# Exploring a minibinder's interface with an AAA family ATPase

Target, from an AAA family ATPase of Methanomethylophilus alvi: MDRKVHDTLLKWKSSSGGALVLEGPRQTGKTFIMKEFSKSYHYSVYIDLEENEELKTVFEQTNDASEIYEKLSYNGIRFDTSSGDPLFIIDGIQSCPRAFSALKPLAVDGRCDMIASVSLPGVEPSEGDFPSPMGYVQMVEMGPMDFEEFLWAMGIGKELTAKIRQWIDTGSEIDVSIGSALTRTSENS

Starting minibinder, 67 residues: NRKRARIILKLAKKPYQKVLKKIFKKIIKIIEKGPSEESREELKNIREEIKDAEEDFEKRVKEAEKQ

A model of the two together, with the target as the first chain:
């Protein structure tokens, strides 16, 4: 499923990498997009801090990047750096304020690109290393699928979607053949 | 939290998706009528319906999070 934020993540990877926080309401597709984005890396690690209390203790015991990676290794979580930087996905980081705080020292360490998710409205992280200074943590907001993204999910191509959006916005005439294409898509979905 | 995700799916996401599907079907009907002053007014309503649907989703999520 295509989302506009996916291009934002690709641009972040190619420009700076480091640490990125994807924030938005539950049920907007954050987990799906982070996993799809991970396919652009040779190696990735996924953890869910809402669902894994044992992994929270890793971040609660230390703020040192090397110790964090060591303790993750004791939990069977390892990072392969041999073919370039891996992606470290930290889902549900709002459940562990210490993990949110650790994004900065982990970004400084630099062995991984990191993307973390924060579900809103929800529990805000209690300690404000946020916003992080310059280039270490980028904040990206993700809302629900907008109408264009909804049309993509229905199987409508990006060129046709753009013409429909322009028609809605301006009231310009639309080609009758576009109406026939939309009718066929509606019947098939 | 899986309970919270299921509540938001039921109370916010599914209603939102239903509204977007209704808007899509209205768009098809407006195209079938062809250009007119009436269809231009219907398009203005469509723009507002999309905006209202997005705002309603955010409101429903906030209400669901209080449970």
């Amino acid at each position: 499923m295509d989302r506009k934020v996916h291009d934002t993540l690709l641009k972040w990877k190619s420009s700076s990498g480091g640490a990125l926080v994807l924030e938005g309401p539950r049920q907007t597709g954050k987990t799906f997009i982070m996993k799809e984005f991970s396919k652009s890396y040779h190696y990735s690690v996924y953890i869910d801090l809402e669902e894994n209390e044992e992994l929270k203790t890793v971040f609660e015991q230390t703020n040192d990047a090397s110790e964090i990676y060591e303790k993750l290794s004791y939990n069977g979580i390892r990072f392969d750096t041999s073919s370039g930087d891996p992606l470290f996905i930290i889902d549900g980081i709002q459940s562990c304020p210490r993990a949110f705080s650790a994004l900065k020292p982990l970004a400084v360490d630099g062995r991984c690109d990191m993307i973390a998710s924060v579900s809103l409205p929800g529990v805000e992280p209690s300690e404000g290393d946020f916003p992080s200074p310059m280039g270490y943590v980028q904040m990206v907001e993700m809302g629900p699928m907008d109408f264009e993204e909804f049309l993509w999910a229905m199987g409508i191509g990006k060129e046709l979607t753009a013409k429909i959006r322009q028609w809605i916005d301006t009231g310009s005439e639309i080609d009758v053949s576009i109406g026939s294409a939309l009718t066929r898509t509606s019947e098939n979905s | 939290n899986r309970k919270r995700a299921r509540i938001i799916l039921k109370l916010a996401k599914k209603p939102y998706q239903k509204v977007l599907k209704k808007i899509f079907k209205k768009i098809i009907k407006i195209i079938e009528k062809g250009p007119s002053e009436e269809s231009r007014e219907e398009l203005k309503n469509i723009r507002e319906e999309i905006k209202d649907a997005e705002e309603d989703f955010e409101k429903r999520v906030k209400e669901a999070e209080k449970q």

The binder lays two helices across a site with two main regions. One is a largely hydrophobic, helical surface that includes target F147, F150, W167, I168 and L182. The other is built from loops carrying target P25 to T28, P121 and P144 to D146.

All structures here are computed, and each verdict on whether binding rises, falls or holds comes from calculation rather than measurement.

## 1. K62R

Q: Binder K62, in helix 2, only grazes target P121. What does arginine do here?

A: Predicted binding is essentially unchanged. The arginine finds no lasting contact, so this exchange of positive side chains probably lies too far toward the edge to matter. The starting design stays.

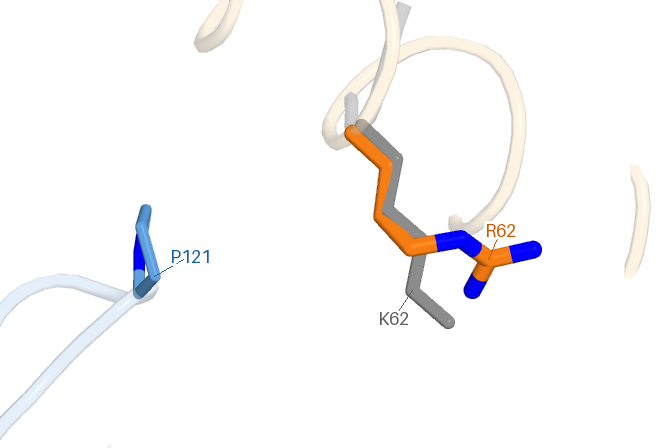
K62R beside target P121, with the old side chain in gray, the new one in orange and target residues in blue. Here and below, any dashes link polar atoms that lie close in one sampled model; the text counts only contacts that most of the models share.

## 2. K13L

Q: Binder K13, in helix 1, rests against target Q27. How does leucine compare?

A: This candidate is expected to be a stronger binder, and K13L is carried forward. Leucine also touches target Q27, while binder A5 settles against target R26 and Q27, and binder I8 loses target Q27. Leucine may steady the helix or remove an unhelpful charge, but the contacts give no clear cause.

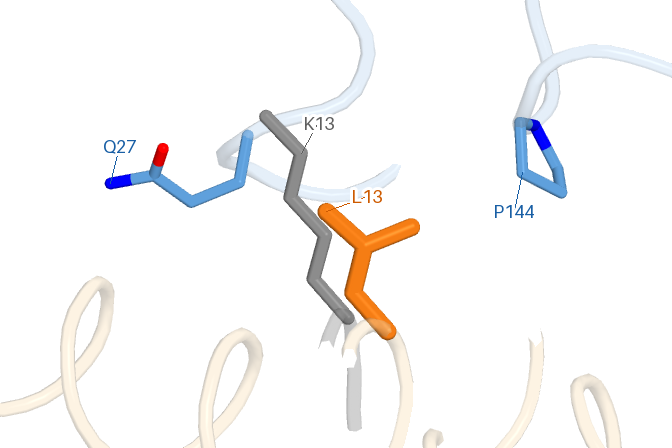
K13L with target Q27 and P144.

## 3. R47E

Q: Binder R47, in helix 2, lies against target I168 and hydrogen-bonds to its backbone. What follows from reversing the charge?

A: Predicted binding is sharply reduced, and the binder can no longer be placed reliably on the target. Glutamate cannot donate a hydrogen bond to a backbone carbonyl, which is a likely cause, and nearby target D169 may also repel it. R47 stays.

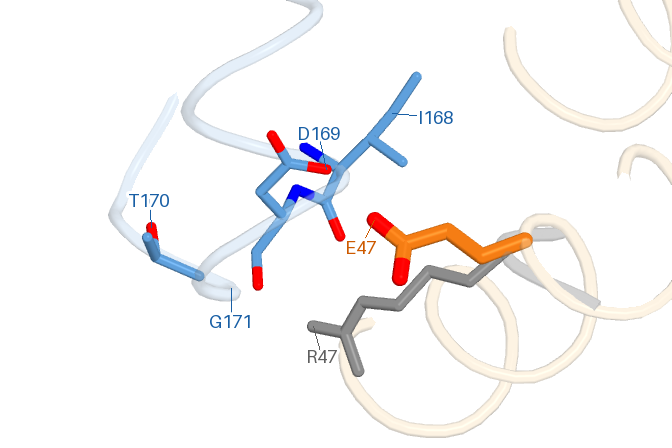
R47E overlaid on the earlier design's pose, with target I168, D169, T170 and G171.

## 4. Y16F

Q: Binder Y16, in helix 1, sits on target P144 and hydrogen-bonds to the backbone of target M145. What happens with phenylalanine?

A: The replacement is predicted to be severely damaging, leaving no trustworthy bound arrangement, and it is dropped. Phenylalanine keeps the ring and lacks only the hydroxyl, which suggests that the hydrogen bond anchors this helix.

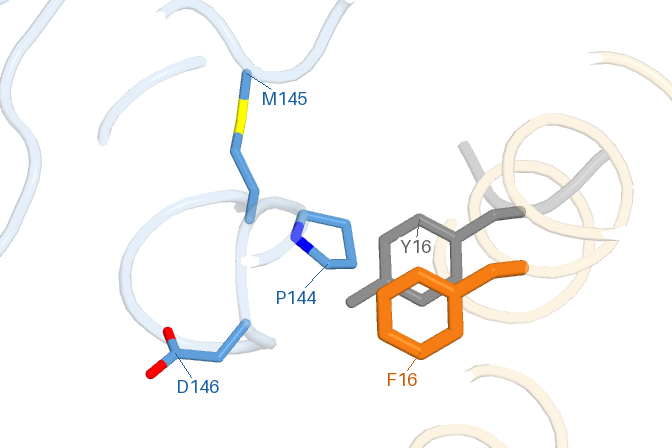
Y16F with target P144, M145 and D146.

## 5. Q17I

Q: Binder Q17, in helix 1, brushes target M145 and F150. How does isoleucine fare?

A: The modelled interaction gets weaker, so Q17 remains. Isoleucine makes firmer contact with target M145, and binder I8 regains target Q27, while binder A5 loses target R26. These shifts do not clearly explain the result, though a branched, nonpolar side chain may suit the rim of the interface less well than glutamine.

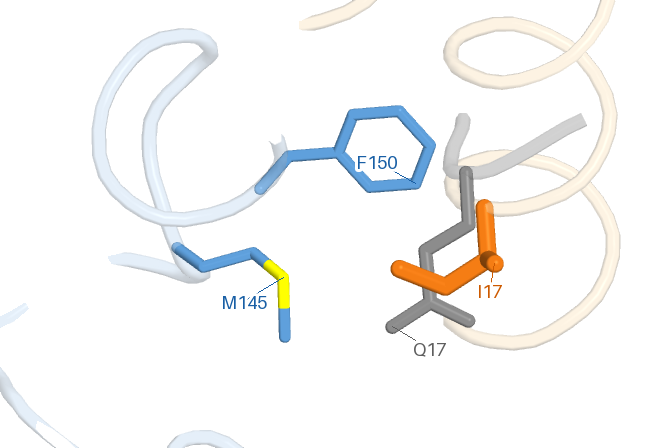
Q17I beside target M145 and F150.

## 6. E54G

Q: Binder E54, in helix 2, makes only glancing contact with target D146. What is the effect of glycine?

A: The predicted effect is strongly negative, with no dependable placement of the binder, and E54 is kept. So faint a contact hardly accounts for this. More probably, glycine's flexibility destabilizes the helix that presents binder I50 and F57 to the target.

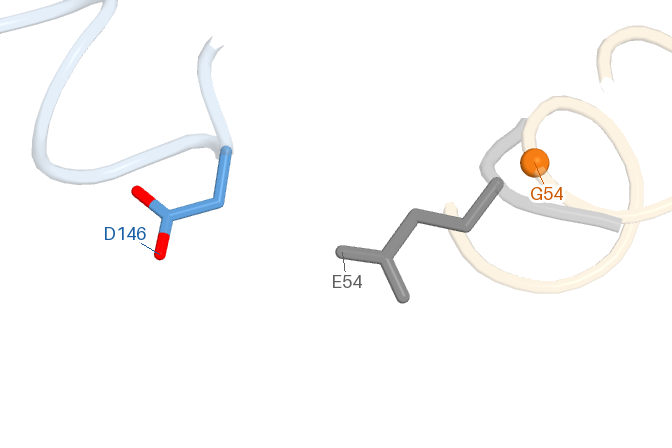
E54G superimposed on the earlier design's pose, near target D146.

## 7. R2F

Q: Binder R2, at the start of helix 1, has no persistent contact with the target. What does phenylalanine change?

A: This candidate is expected to be a weaker binder and is set aside. The ring finds no steady partner either, although distant binder P35 picks up target E173. The contacts leave the loss unexplained; exposing a hydrophobic ring to water may contribute.

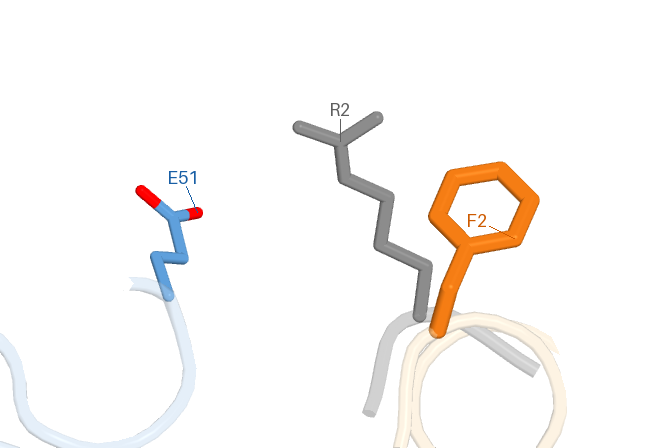
R2F with target E51.

## 8. I27Q

Q: Binder I27, in helix 1, nestles among target F147, W167 and I168. What happens when it becomes glutamine?

A: Predicted binding is greatly reduced, and where the binder would sit becomes uncertain. A polar amide among these hydrophobic side chains would probably give up water without finding good hydrogen-bond partners. The best design so far keeps its isoleucine.

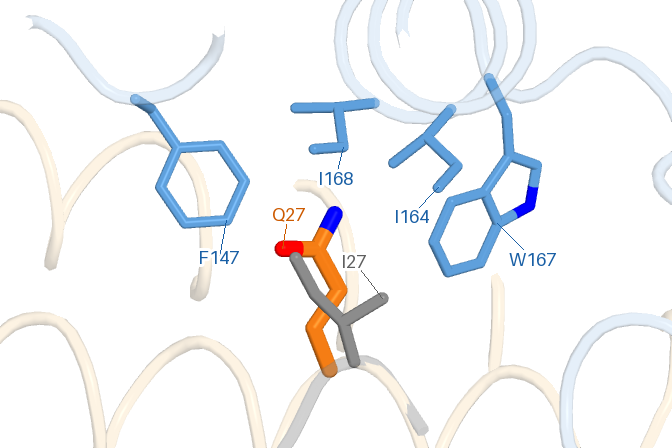
I27Q overlaid on the earlier design's pose, with target F147, I164, W167 and I168.

## 9. A5K

Q: Binder A5, in helix 1, lies against target R26 and Q27. How does lysine perform?

A: The modelled interaction gets much weaker, and A5 is retained. Lysine touches target Q27 but no longer R26. A long, positive side chain may crowd this loop and be repelled by the target's arginine, problems that a small, neutral alanine avoids.

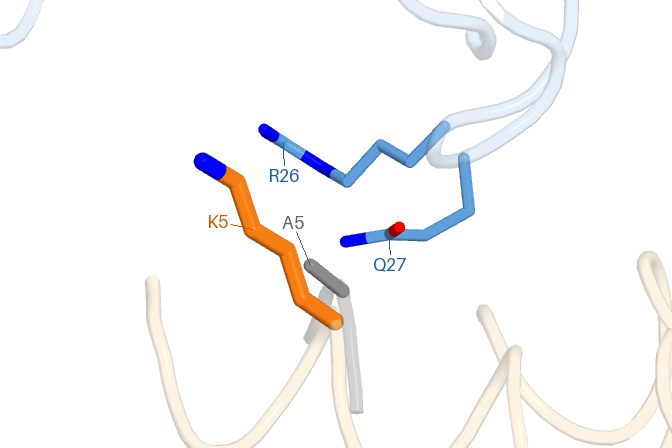
A5K next to target R26 and Q27.

## 10. L20V

Q: Binder L20, in helix 1, leans on target F150. What comes of changing it to valine?

A: Valine is predicted to be highly damaging and is not adopted. It touches target F147 and F150, but the surrounding interface rearranges. Binder Y16 gains a hydrogen bond to the backbone of target F147, binder Q17 meets target F150, and binder E54 approaches the like-charged target D146. Binder R4, L13 and Y16 lose their packing with target R26, Q27 and P144, respectively. The shorter side chain may reseat the helix at the expense of these loop contacts.

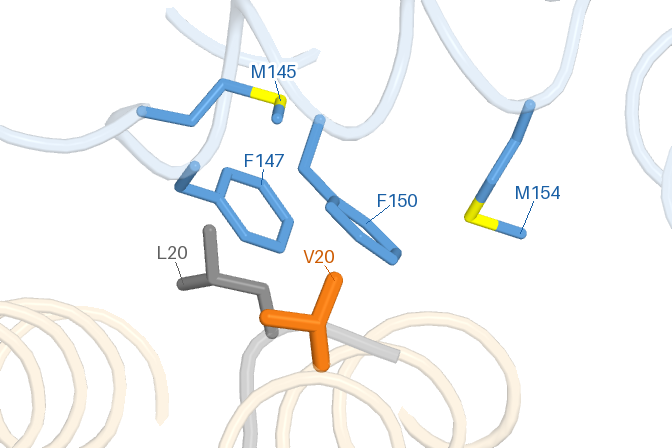
L20V among target M145, F147, F150 and M154.

## 11. V61I

Q: Binder V61, in helix 2, contacts target P25. What does isoleucine, one carbon larger, do?

A: This candidate is expected to be a far weaker binder, so V61 stays. Isoleucine still meets target P25, and the contacts do not explain the drop. There may simply be too little room against the rigid proline ring.

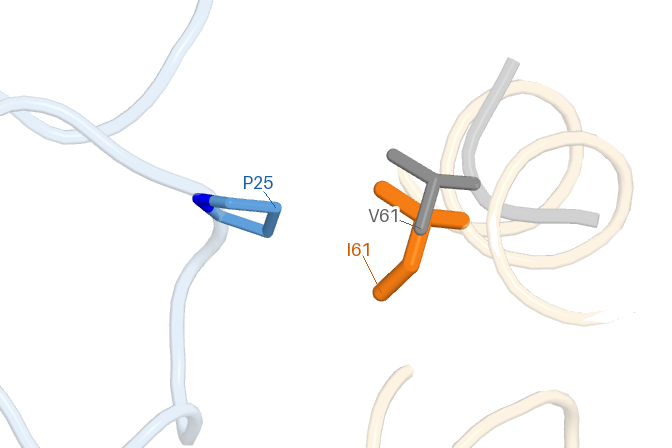
V61I beside target P25.

## 12. I31A

Q: Binder I31, in helix 1, touches target W167, I174, V176 and G179. What happens with alanine?

A: The replacement is predicted to be tolerated, though without a gain it is not carried forward. Alanine only skims target W167, I174, G179 and L182. Binder L43 gains target G171, while binder R4 and A5 lose their packing with target R26. Despite its many neighbors, the isoleucine apparently contributes little, perhaps because it sits at the end of the hydrophobic surface.

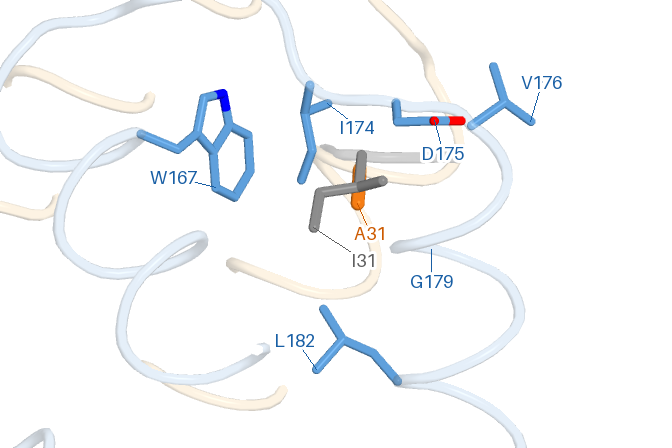
I31A with target W167, I174, D175, V176, G179 and L182.

## 13. I28Y

Q: Binder I28, in helix 1, rests on target L182 and T183. How does tyrosine compare?

A: The predicted effect is negative and large, and I28 is kept. Tyrosine holds on to target T183 but loses L182. Farther away, binder L43 parts from target I168 and binder F57 from target P25, suggesting that the bulky ring fits poorly against the target helix and shifts the whole binder.

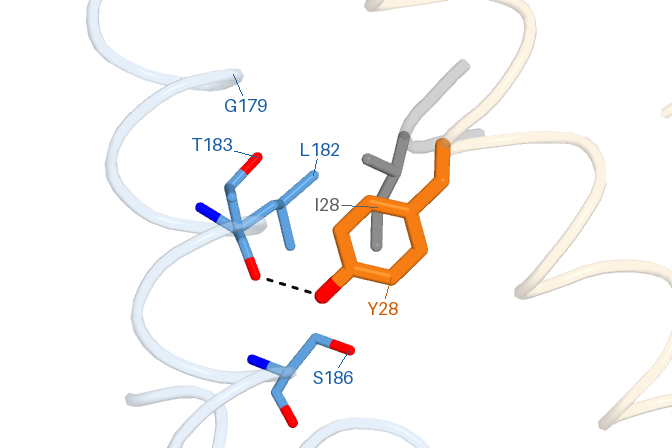
I28Y with target G179, L182, T183 and S186.

## 14. L43M

Q: Binder L43, in helix 2, sits against target W167 and I168. What is the effect of methionine?

A: Predicted binding is much reduced, so leucine remains. Methionine reaches the same target residues, while binder F57 loses target P25. The local contacts offer no explanation, but branched leucine may fill this space more snugly than a flexible, unbranched chain.

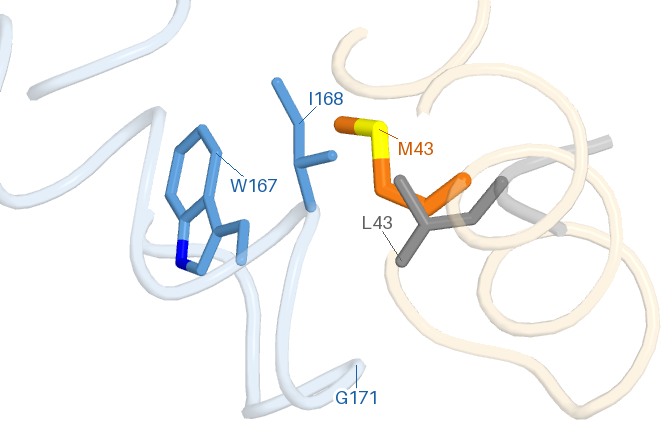
L43M near target W167, I168 and G171.

## 15. R47M

Q: Binder R47 both presses against target I168 and hydrogen-bonds to its backbone. How does uncharged methionine fare?

A: The modelled interaction gets far weaker, and R47 again stays. Methionine preserves the contact with target I168 but not the hydrogen bond, and binder A5 loses target R26. Since a neutral and an acidic replacement both do badly, the missing hydrogen-bond donor, perhaps along with its positive charge, is the likeliest shared cause.

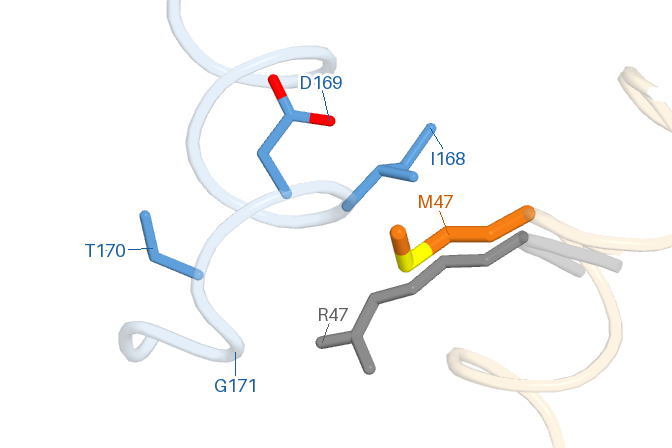
R47M with target I168, D169, T170 and G171.

## 16. E58F

Q: Binder E58, in helix 2, has no lasting contact with the target. What does phenylalanine do here?

A: Predicted binding is improved, and this candidate becomes the best design so far. The ring settles against target P25, V123 and P144. Binder F57 gains target T28 and binder I8 regains target Q27, while binder A5 loses target R26 and binder L13 loses target Q27. The benefit probably comes from covering a nonpolar patch between loops, where prolines offer good surfaces for an aromatic ring.

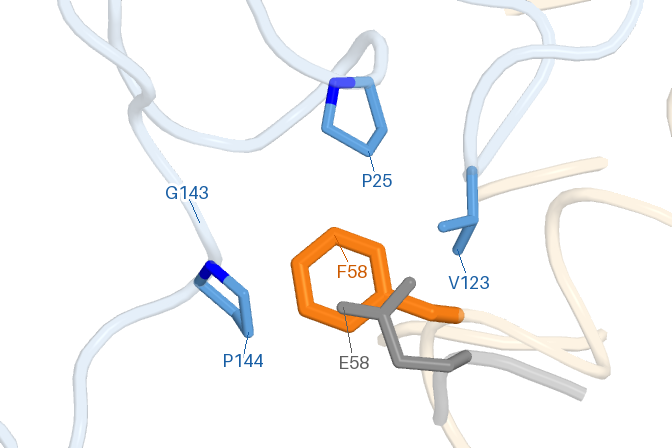
E58F among target P25, V123, G143 and P144.

## 17. K62R

Q: With F58 now one helical turn away, binder K62 lightly brushes target P121 and G122. What does arginine do in this setting?

A: Predicted binding is again about unchanged, and the lysine is kept. Arginine makes no steady contact, although binder L13 returns to target Q27. The position still seems peripheral.

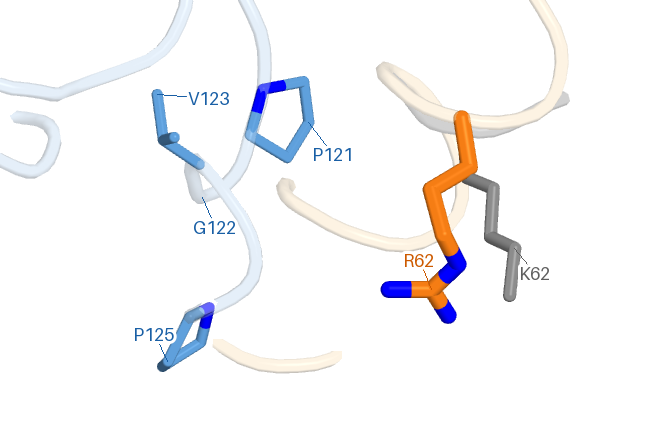
K62R near target P121, G122, V123 and P125.

## What the predictions favor

The best design overall carries K13L/E58F and is expected to be a much stronger binder than the starting design.

Its sequence: NRKRARIILKLALKPYQKVLKKIFKKIIKIIEKGPSEESREELKNIREEIKDAEEDFFKRVKEAEKQ

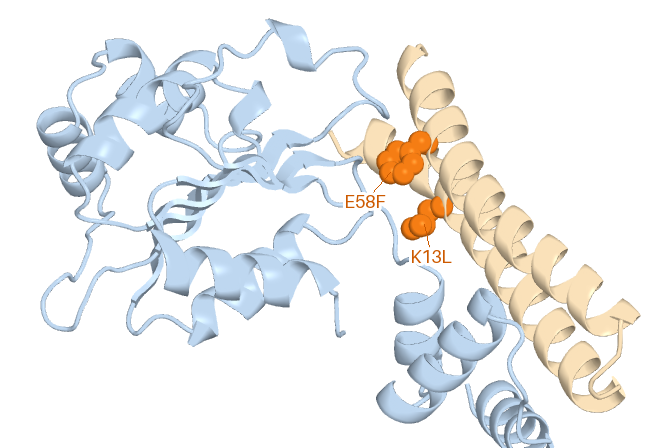
The whole final complex, with the target in pale blue, the binder in pale orange and the K13L/E58F side chains as orange spheres.

On the target's helical surface, the predictions favor hydrophobic side chains of particular shapes: binder L20 against target F150, binder I27 against target F147 and W167, binder I28 against target L182, and binder L43 against target W167 and I168. Binder F24 also lies across this surface but is untested, whereas binder I31 can shrink to alanine. Hydrogen bonds to the target's backbone appear just as important, favoring binder Y16 at target M145 and binder R47 at target I168 and D169.

At the target's loops, the predictions favor an aromatic ring at binder position 58, leucine over lysine at 13, and compact side chains at 5 and 61. Binder position 62 accepts lysine or arginine.

They disfavor removing the hydrogen-bond donors at binder positions 16 and 47, burying a polar group at 27, adding bulk at 28 and placing glycine in the helix at 54. Even conservative replacements at 20, 43 and 61 carry a large predicted cost. Added hydrophobicity is no general remedy either: it lowers predicted binding at binder positions 2 and 17, yet raises it at 58, where the target offers a matching nonpolar patch.